User: The target is a DUF427 domain-containing protein from Actinomycetota.

Target sequence: MYVSSQIEIEATKRRVTVRIGNTTIAESTRAQRMTEGDLPVRHYLPSEDVMMEMLEPSETITHCPYKGDARYWNVTVEGSEFKDMVWSYSTPLEEVSAIAGLLCFYDERVSLEVGE

Starting minibinder: GENDENEYAEKWLVRAVYGSRPFITYIYNPKRKLSLSEVKEKVRLLFPSADYAVVENVDDEKLVEEFKVKR

Predicted complex (target, then binder):
């Protein structure tokens, strides 16, 4: 029997900056910060704050029973491709509707900084 | 949508374990089947901080494997 994850989402005005090497791929003061059990903390950013031209759609799809279907993008920086680096829930379940259409990056694979 | 089934898609149930409880998800590609080897690679990319994971093919329950994720 699986226990429902405790998902908490909090809007933050702190500056979130995402880089690969010396290249900034996103910068936002409008992130939605998600905590979910023992999972890493995640920051969901509006697409308007992301360098979308560096992203190419991936064919990877995941389904989370508590959040819905996620779509993925690969990122190309200086000729290097980073597969499935970015995800988004375009039609998430109501419980997590605050992240609808926002983009999220793997902190483990990028340089993600949260400022003041 | 609820009726946008991809008839060729083969889903893999993934239990990615962080500490004491699993995060549950399904992984698939709408255009082709994913092999066990490919799914394991996907899991390492998508859940890089998990301790270990169990993957199971939804259409063939005998295709199941547990493996360490975190490097």
């Amino acid at each position: 029997m699986y226990v429902s994850s405790q998902i908490e989402i909090e809007a933050t005005k702190r500056r979130v900056t995402v880089r690969i090497g010396n290249t900034t791929i996103a910068e936002s003061t409008r992130a939605q910060r998600m905590t979910e059990g023992d999972l890493p903390v995640r920051h969901y950013l509006p697409s308007e704050d992301v360098m979308m031209e560096m992203l190419e759609p991936s064919e990877t799809i995941t389904h989370c029973p508590y959040k819905g279907d996620a779509r993925y993008w690969n990122v190309t920086v200086e000729g290097s491709e980073f597969k499935d680096m970015v995800w988004s829930y375009s039609t998430p379940l109501e419980e997590v509707s605050a992240i609808a259409g926002l983009l999220c990056f793997y902190d483990e694979r990028v340089s993600l900084e949260v400022g003041e | 949508g609820e009726n946008d089934e991809n008839e060729y898609a083969e889903k893999w149930l993934v239990r990615a374990v962080y500490g004491s409880r699993p995060f549950i998800t399904y992984i698939y590609n709408p255009k082709r089947k994913l092999s066990l080897s490919e799914v394991k690679e996907k899991v390492r990319l998508l859940f890089p901080s998990a301790d270990y994971a169990v993957v199971e093919n939804v259409d063939d329950e005998k295709l199941v494997e547990e493996f360490k994720v975190k490097r």

All structures and binding outcomes here are computed predictions, not measurements.

The first mutant combines p.Arg21Val, p.Phe23Arg and p.Lys42Leu. What happens?

Expert: On the binder's second strand, Arg21 grazes target Val3, Ser4 and Asp38, and Phe23 rests against target Leu39 and Cys64. Lys42, in the binder's helix, hydrogen-bonds to target Thr60 and forms a salt bridge with Asp84. Predicted binding is greatly reduced. No reliable pose emerges, and no single edit can be blamed. The starting design remains the current lead.

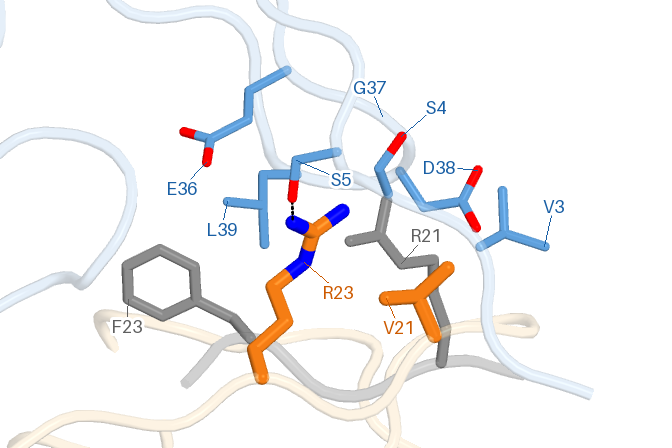
Edits p.Arg21Val and p.Phe23Arg near target Val3, Asp38 and Leu39, with old side chains gray, new ones orange and target residues blue. Dashes in these pictures mark polar contacts in a single prediction; a bond that most other predictions lack is treated as absent in the text.

User: What about p.Lys42Tyr alone?

Expert: This replaces the lysine that meets target Thr60 and Asp84, and is predicted to be highly damaging. The binder's placement becomes uncertain; perhaps a rigid aromatic ring fits poorly here.

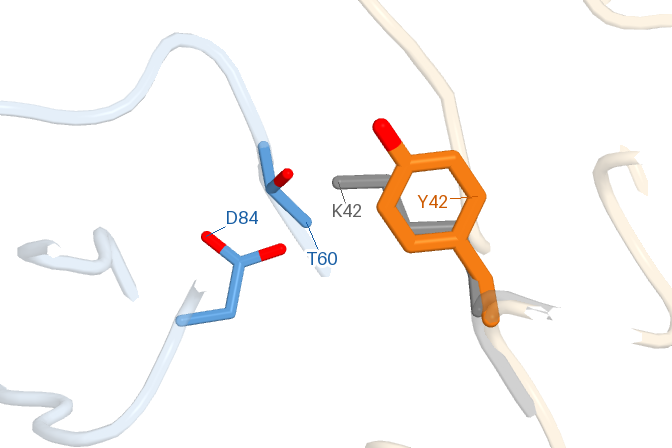
Edit p.Lys42Tyr beside target Thr60 and Asp84.

User: And p.Ile24Asp?

Expert: Binder Ile24, on the second strand, lies against target Tyr2. Predicted binding is much weaker, with no dependable pose. Aspartate probably suits neither the hydrophobic contact nor the strand.

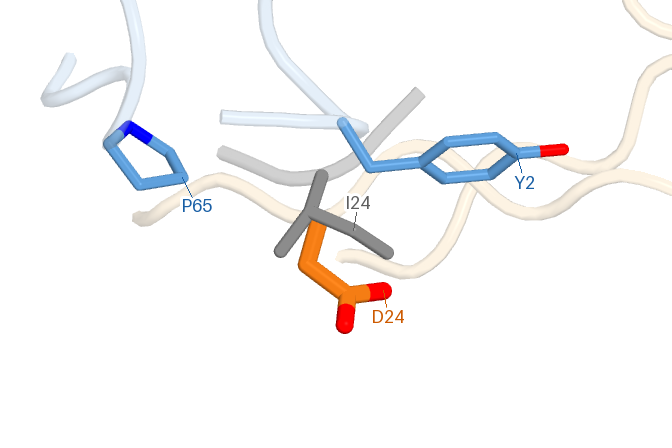
Edit p.Ile24Asp with target Tyr2 and Pro65.

User: How does p.Leu45Met fare?

Expert: Leu45, in the binder's helix, brushes target Lys83, Asp84, Tyr106 and Arg109. Predicted binding is reduced. Methionine touches the same residues just as lightly, so the contacts don't explain the drop.

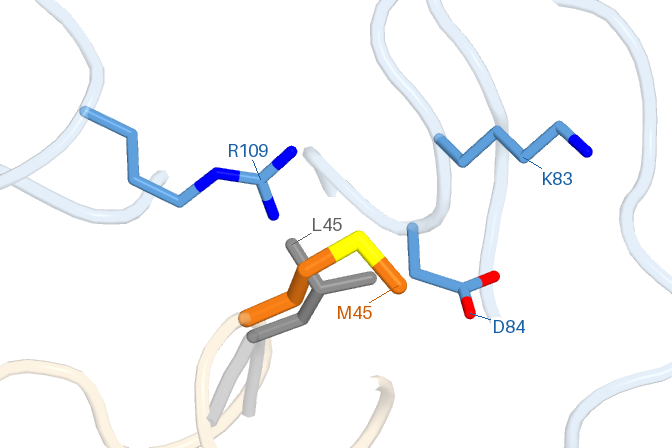
Edit p.Leu45Met near target Lys83, Asp84 and Arg109.

User: What does p.Ser49Asp do?

Expert: Ser49, in a binder loop, hydrogen-bonds to target Glu108. The edit is predicted to be deleterious. It puts a negative charge beside that glutamate, which likely repels it. Binder Tyr18 also loses contact with target Pro40, and binder Pro48 with target Tyr106.

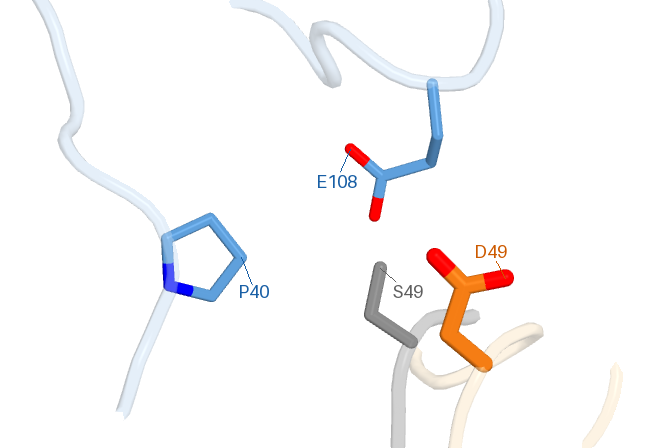
Edit p.Ser49Asp with target Pro40 and Glu108.

User: How about p.Tyr28Asp?

Expert: Tyr28, on the binder's second strand, leans on target Ile61 and shares a backbone hydrogen bond with it. Predicted binding is essentially unchanged, and the edit is not kept. Aspartate instead touches and hydrogen-bonds to target His63. New packing by binder Ile24 and Leu45 may help offset the lost contacts with target Ile61.

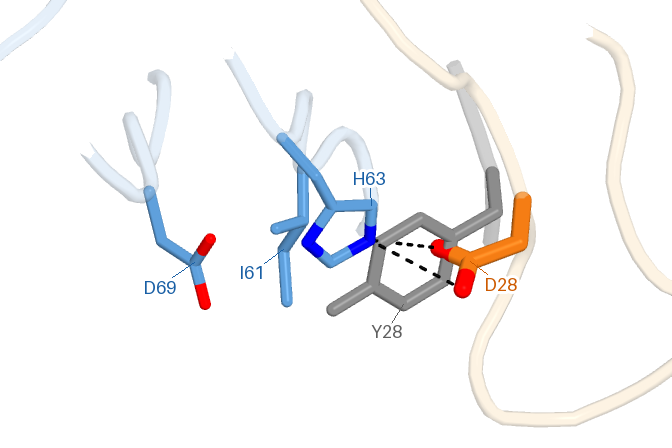
Edit p.Tyr28Asp near target Ile61, His63 and Asp69.

User: And p.Tyr28Arg?

Expert: The same tyrosine against target Ile61 is replaced, and predicted binding is weaker. Arginine preserves both the backbone bond and the packing, but binder Asn29 loses its hydrogen bond to target Glu59, which may contribute.

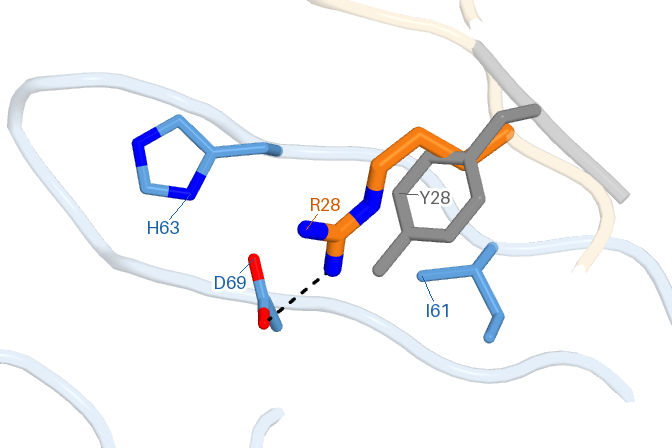
Edit p.Tyr28Arg near target Ile61, His63 and Asp69.

User: What happens with p.Arg21Phe?

Expert: Binder Arg21 only skims target Val3, Ser4 and Asp38. Predicted binding is improved, and this mutant becomes the current lead. Phenylalanine settles against all three, plus target Gln6, Glu36, Gly37 and Leu39. Binder Phe23 and Leu45 gain contacts too. A flat ring probably covers this patch better than a flexible charged chain, despite the nearby acids.

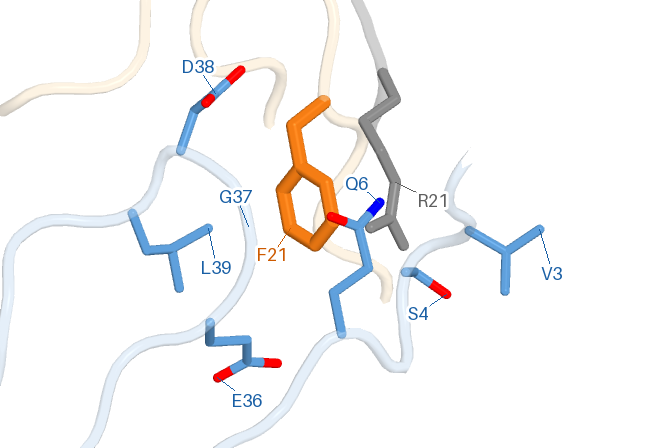
Edit p.Arg21Phe among target Val3, Ser4, Gln6 and Glu36 to Leu39.

User: What about p.Lys42Leu on that design?

Expert: Binder Lys42 still bonds to target Thr60 and Asp84. The edit is predicted to be neutral and is not carried forward. Leucine hardly reaches target Thr60, Lys83 and Asp84, so the lysine's bonds seem dispensable here. That suggests tyrosine's trouble is its bulk, although the backgrounds differ.

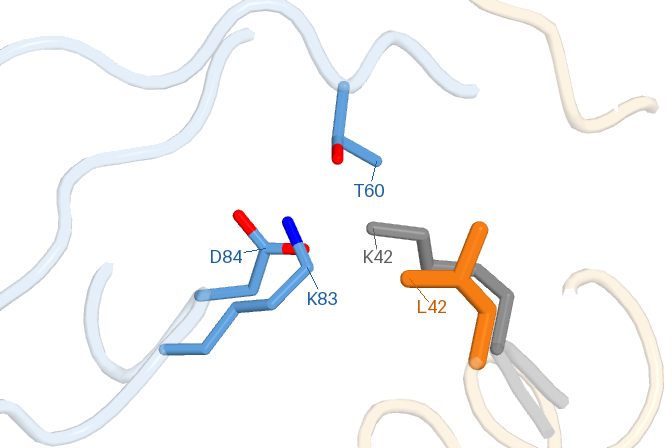
Edit p.Lys42Leu beside target Thr60, Lys83 and Asp84.

User: How does p.Phe23His fare?

Expert: Binder Phe23 now contacts target Glu36, Leu39 and Cys64. The edit is predicted to be beneficial and joins the current lead. Histidine retains only the contact with target Leu39, so packing doesn't explain the gain. A smaller, more polar ring may better suit this partly charged surface.

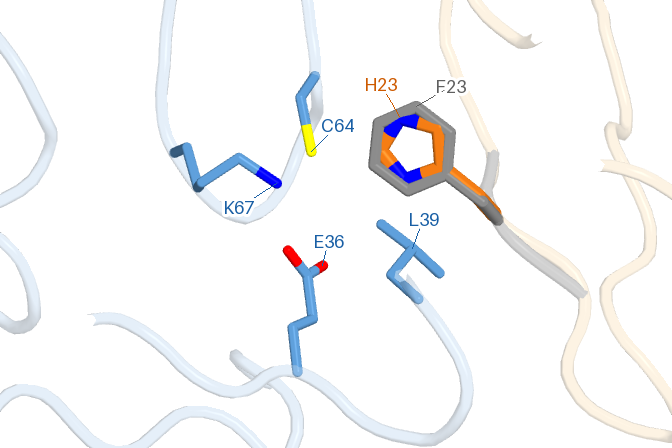
Edit p.Phe23His with target Glu36, Leu39, Cys64 and Lys67.

User: What about p.Glu2Gly, p.Pro30Ala and p.Lys42Leu together?

Expert: In the binder's loops, Glu2 has no lasting target contact and Pro30 rests on target Ile61. Binder Lys42 engages target Thr60 and Asp84. Predicted binding is sharply reduced. Without a trustworthy pose, the cause is unclear.

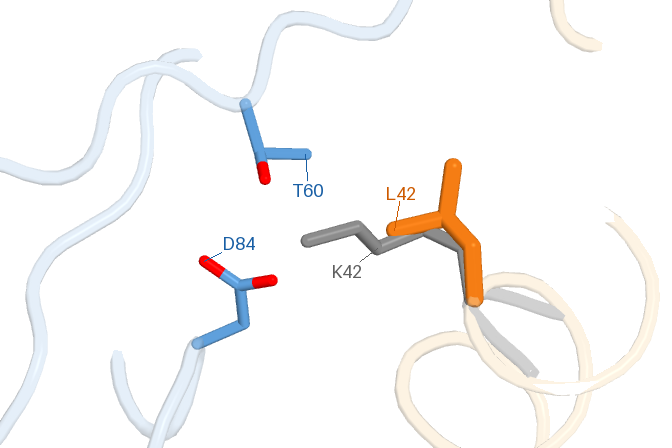
Edit p.Lys42Leu, laid onto the earlier design's pose, near target Thr60 and Asp84.

User: And p.Pro22Ile, p.Pro30Ala and p.Lys42Leu together?

Expert: Pro22, on the binder's second strand, makes no persistent target contact in the current lead. Binder Pro30 meets target Ile61, and binder Lys42 meets target Thr60 and Asp84. Predicted binding is stronger, making this mutant the current lead.

Binder Ala30 stays against target Ile61 and adds a backbone hydrogen bond with target Glu59, although binder Lys31 loses its salt bridge to that glutamate. Binder Leu42 makes only glancing contacts, and Ile22 no steady ones. Proline lacks a backbone NH, so replacing it may extend or stabilize the strand pairing. Still, no edit earns the credit alone: the previous mutant shares two of them, and neither p.Glu2Gly nor p.Pro22Ile is tested separately.

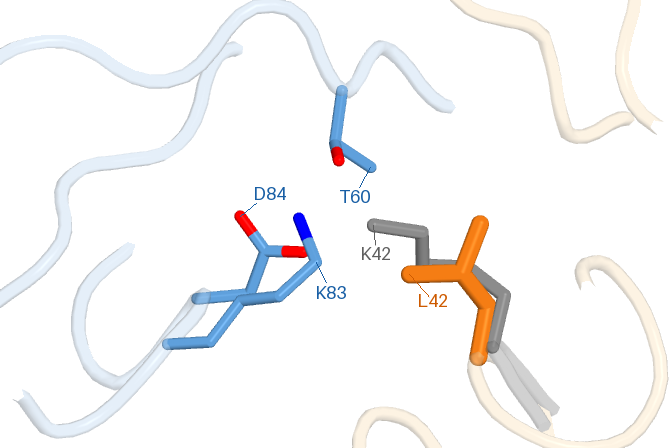
Edit p.Lys42Leu with target Thr60, Lys83 and Asp84.

User: What does p.Ala9Tyr do?

Expert: Ala9, in a binder loop, has no stable contact with the target. The edit is predicted to be tolerated, but is not kept. Tyrosine finds no partner either, which likely explains the lack of change.

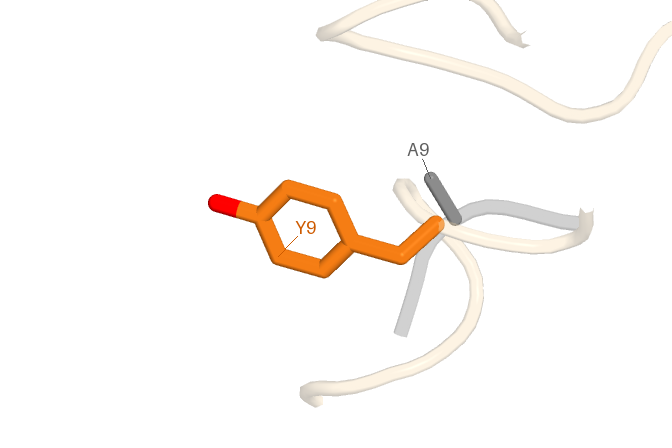
Edit p.Ala9Tyr, with no target residue close enough to draw.

User: How about combining p.Asn3Gly, p.Ala9Tyr and p.Val17Tyr?

Expert: Binder Asn3 and Ala9 are loop residues and Val17 is on the first strand; none steadily touches the target. Predicted binding is about unchanged, so the current lead stands. The new residues also stay out of the interface. Binder Ala30 and Lys31 gain contacts with target Glu59, while binder Phe21 loses target Glu36, shifts that may cancel.

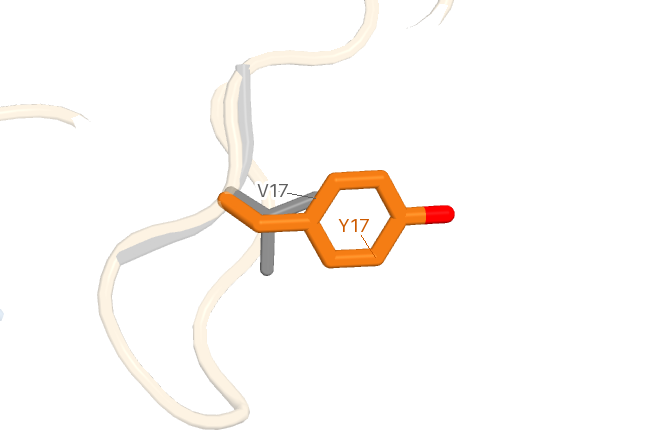
Edit p.Val17Tyr within the triple mutant, with no target residue near enough to show.

User: What about p.Ser49Met?

Expert: Binder Ser49 hydrogen-bonds to target Glu108. The edit is predicted to be neutral and is not retained. Methionine lies against target Pro40 and Glu108, and binder Ile24 gains contact with target Tyr2. Packing plausibly replaces the hydrogen bond without aspartate's repulsion.

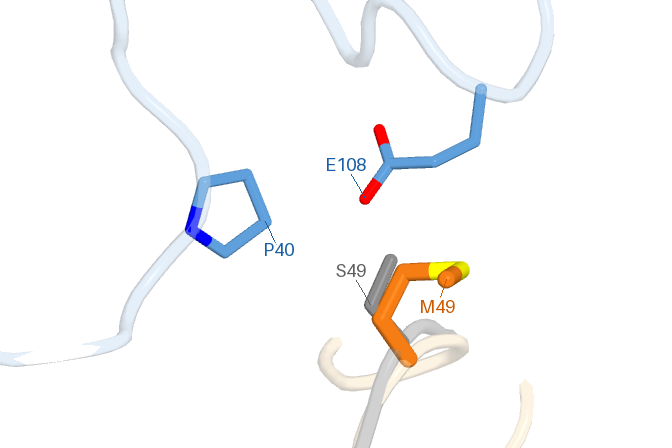
Edit p.Ser49Met beside target Pro40 and Glu108.

User: And p.Val17Tyr by itself?

Expert: Binder Val17 again has no regular target partner. The edit is predicted to be severely deleterious, so the current lead keeps valine. Tyrosine finds no partner either, but contacts shift elsewhere: binder Tyr18, Phe21 and Ala30 lose target Asp38, Glu36 and Ile61, respectively, while binder Ile27 gains target Thr62. The larger ring may alter how the strands sit, though the contacts don't explain why the triple mutant accommodates it.

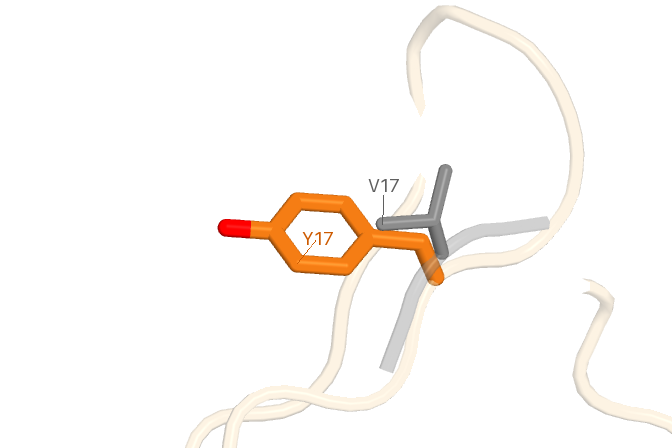
Edit p.Val17Tyr alone, with the old binder laid onto the new pose and no target residue close enough to draw.

User: What happens with p.Thr25Asn?

Expert: Thr25, on the binder's second strand, hydrogen-bonds to the backbone of target His63. Replacing it is predicted to be very damaging, leaving no reliable pose. Asparagine favors strands less than threonine does and may not reproduce that bond's geometry.

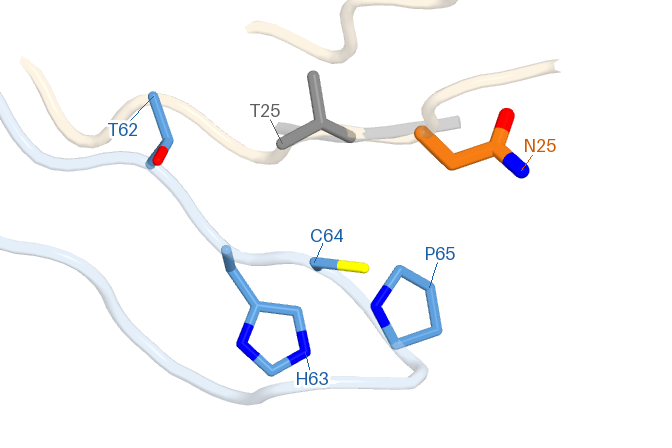
Edit p.Thr25Asn, laid onto the earlier design's pose, near target Thr62, His63, Cys64 and Pro65.

User: How does p.Phe21Ile fare?

Expert: Binder Phe21 covers target Glu36, Gly37, Asp38 and Leu39. Predicted binding is greatly reduced. Isoleucine reaches only target Asp38, while binder Tyr18 loses that residue and binder Ala30 loses target Ile61. Hydrophobicity alone seems insufficient; the ring's breadth probably matters.

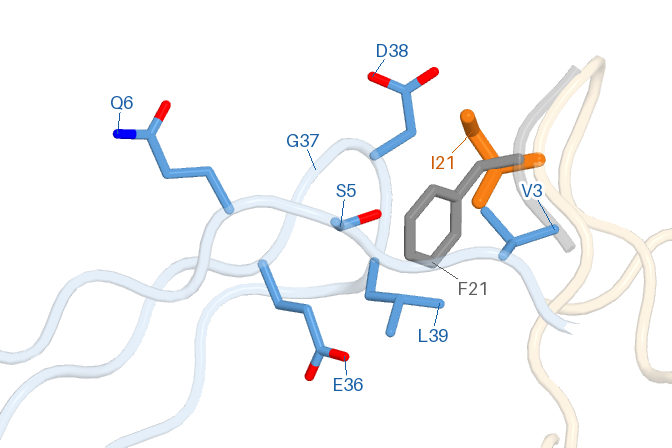
Edit p.Phe21Ile among target Val3, Gln6 and Glu36 to Leu39.

User: Which design is best overall?

Expert: It carries p.Arg21Phe, p.Pro22Ile, p.Phe23His, p.Pro30Ala and p.Lys42Leu, and its predicted binding is far stronger than the starting design's.

Final sequence: GENDENEYAEKWLVRAVYGSFIHITYIYNAKRKLSLSEVKELVRLLFPSADYAVVENVDDEKLVEEFKVKR

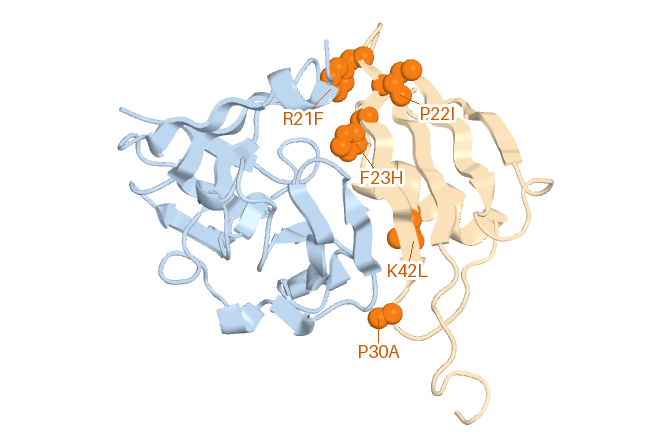
The final complex, with the target pale blue, the binder pale orange and side chains that differ from the start as orange spheres.

User: What does this target want from a binder?

Expert: The predictions favor a binder strand paired with the target's backbone: binder Tyr26, Tyr28 and Ala30 bond to target His63, Ile61 and Glu59, respectively, supported by binder Thr25. Over target Glu36 to Pro40, they favor rings: binder Tyr18, Phe21 and the more polar His23. Binder Leu46 supplies hydrophobic packing against target Tyr72 and Tyr106, while binder Pro48 and an uncharged residue at 49 meet target Glu108.

On the binder, the predictions argue against aspartate at 24 or 49, isoleucine at 21, asparagine at 25, arginine at 28, tyrosine at 42 and methionine at 45. Tyrosine at 17 is also risky, even though it makes no steady contact with the target.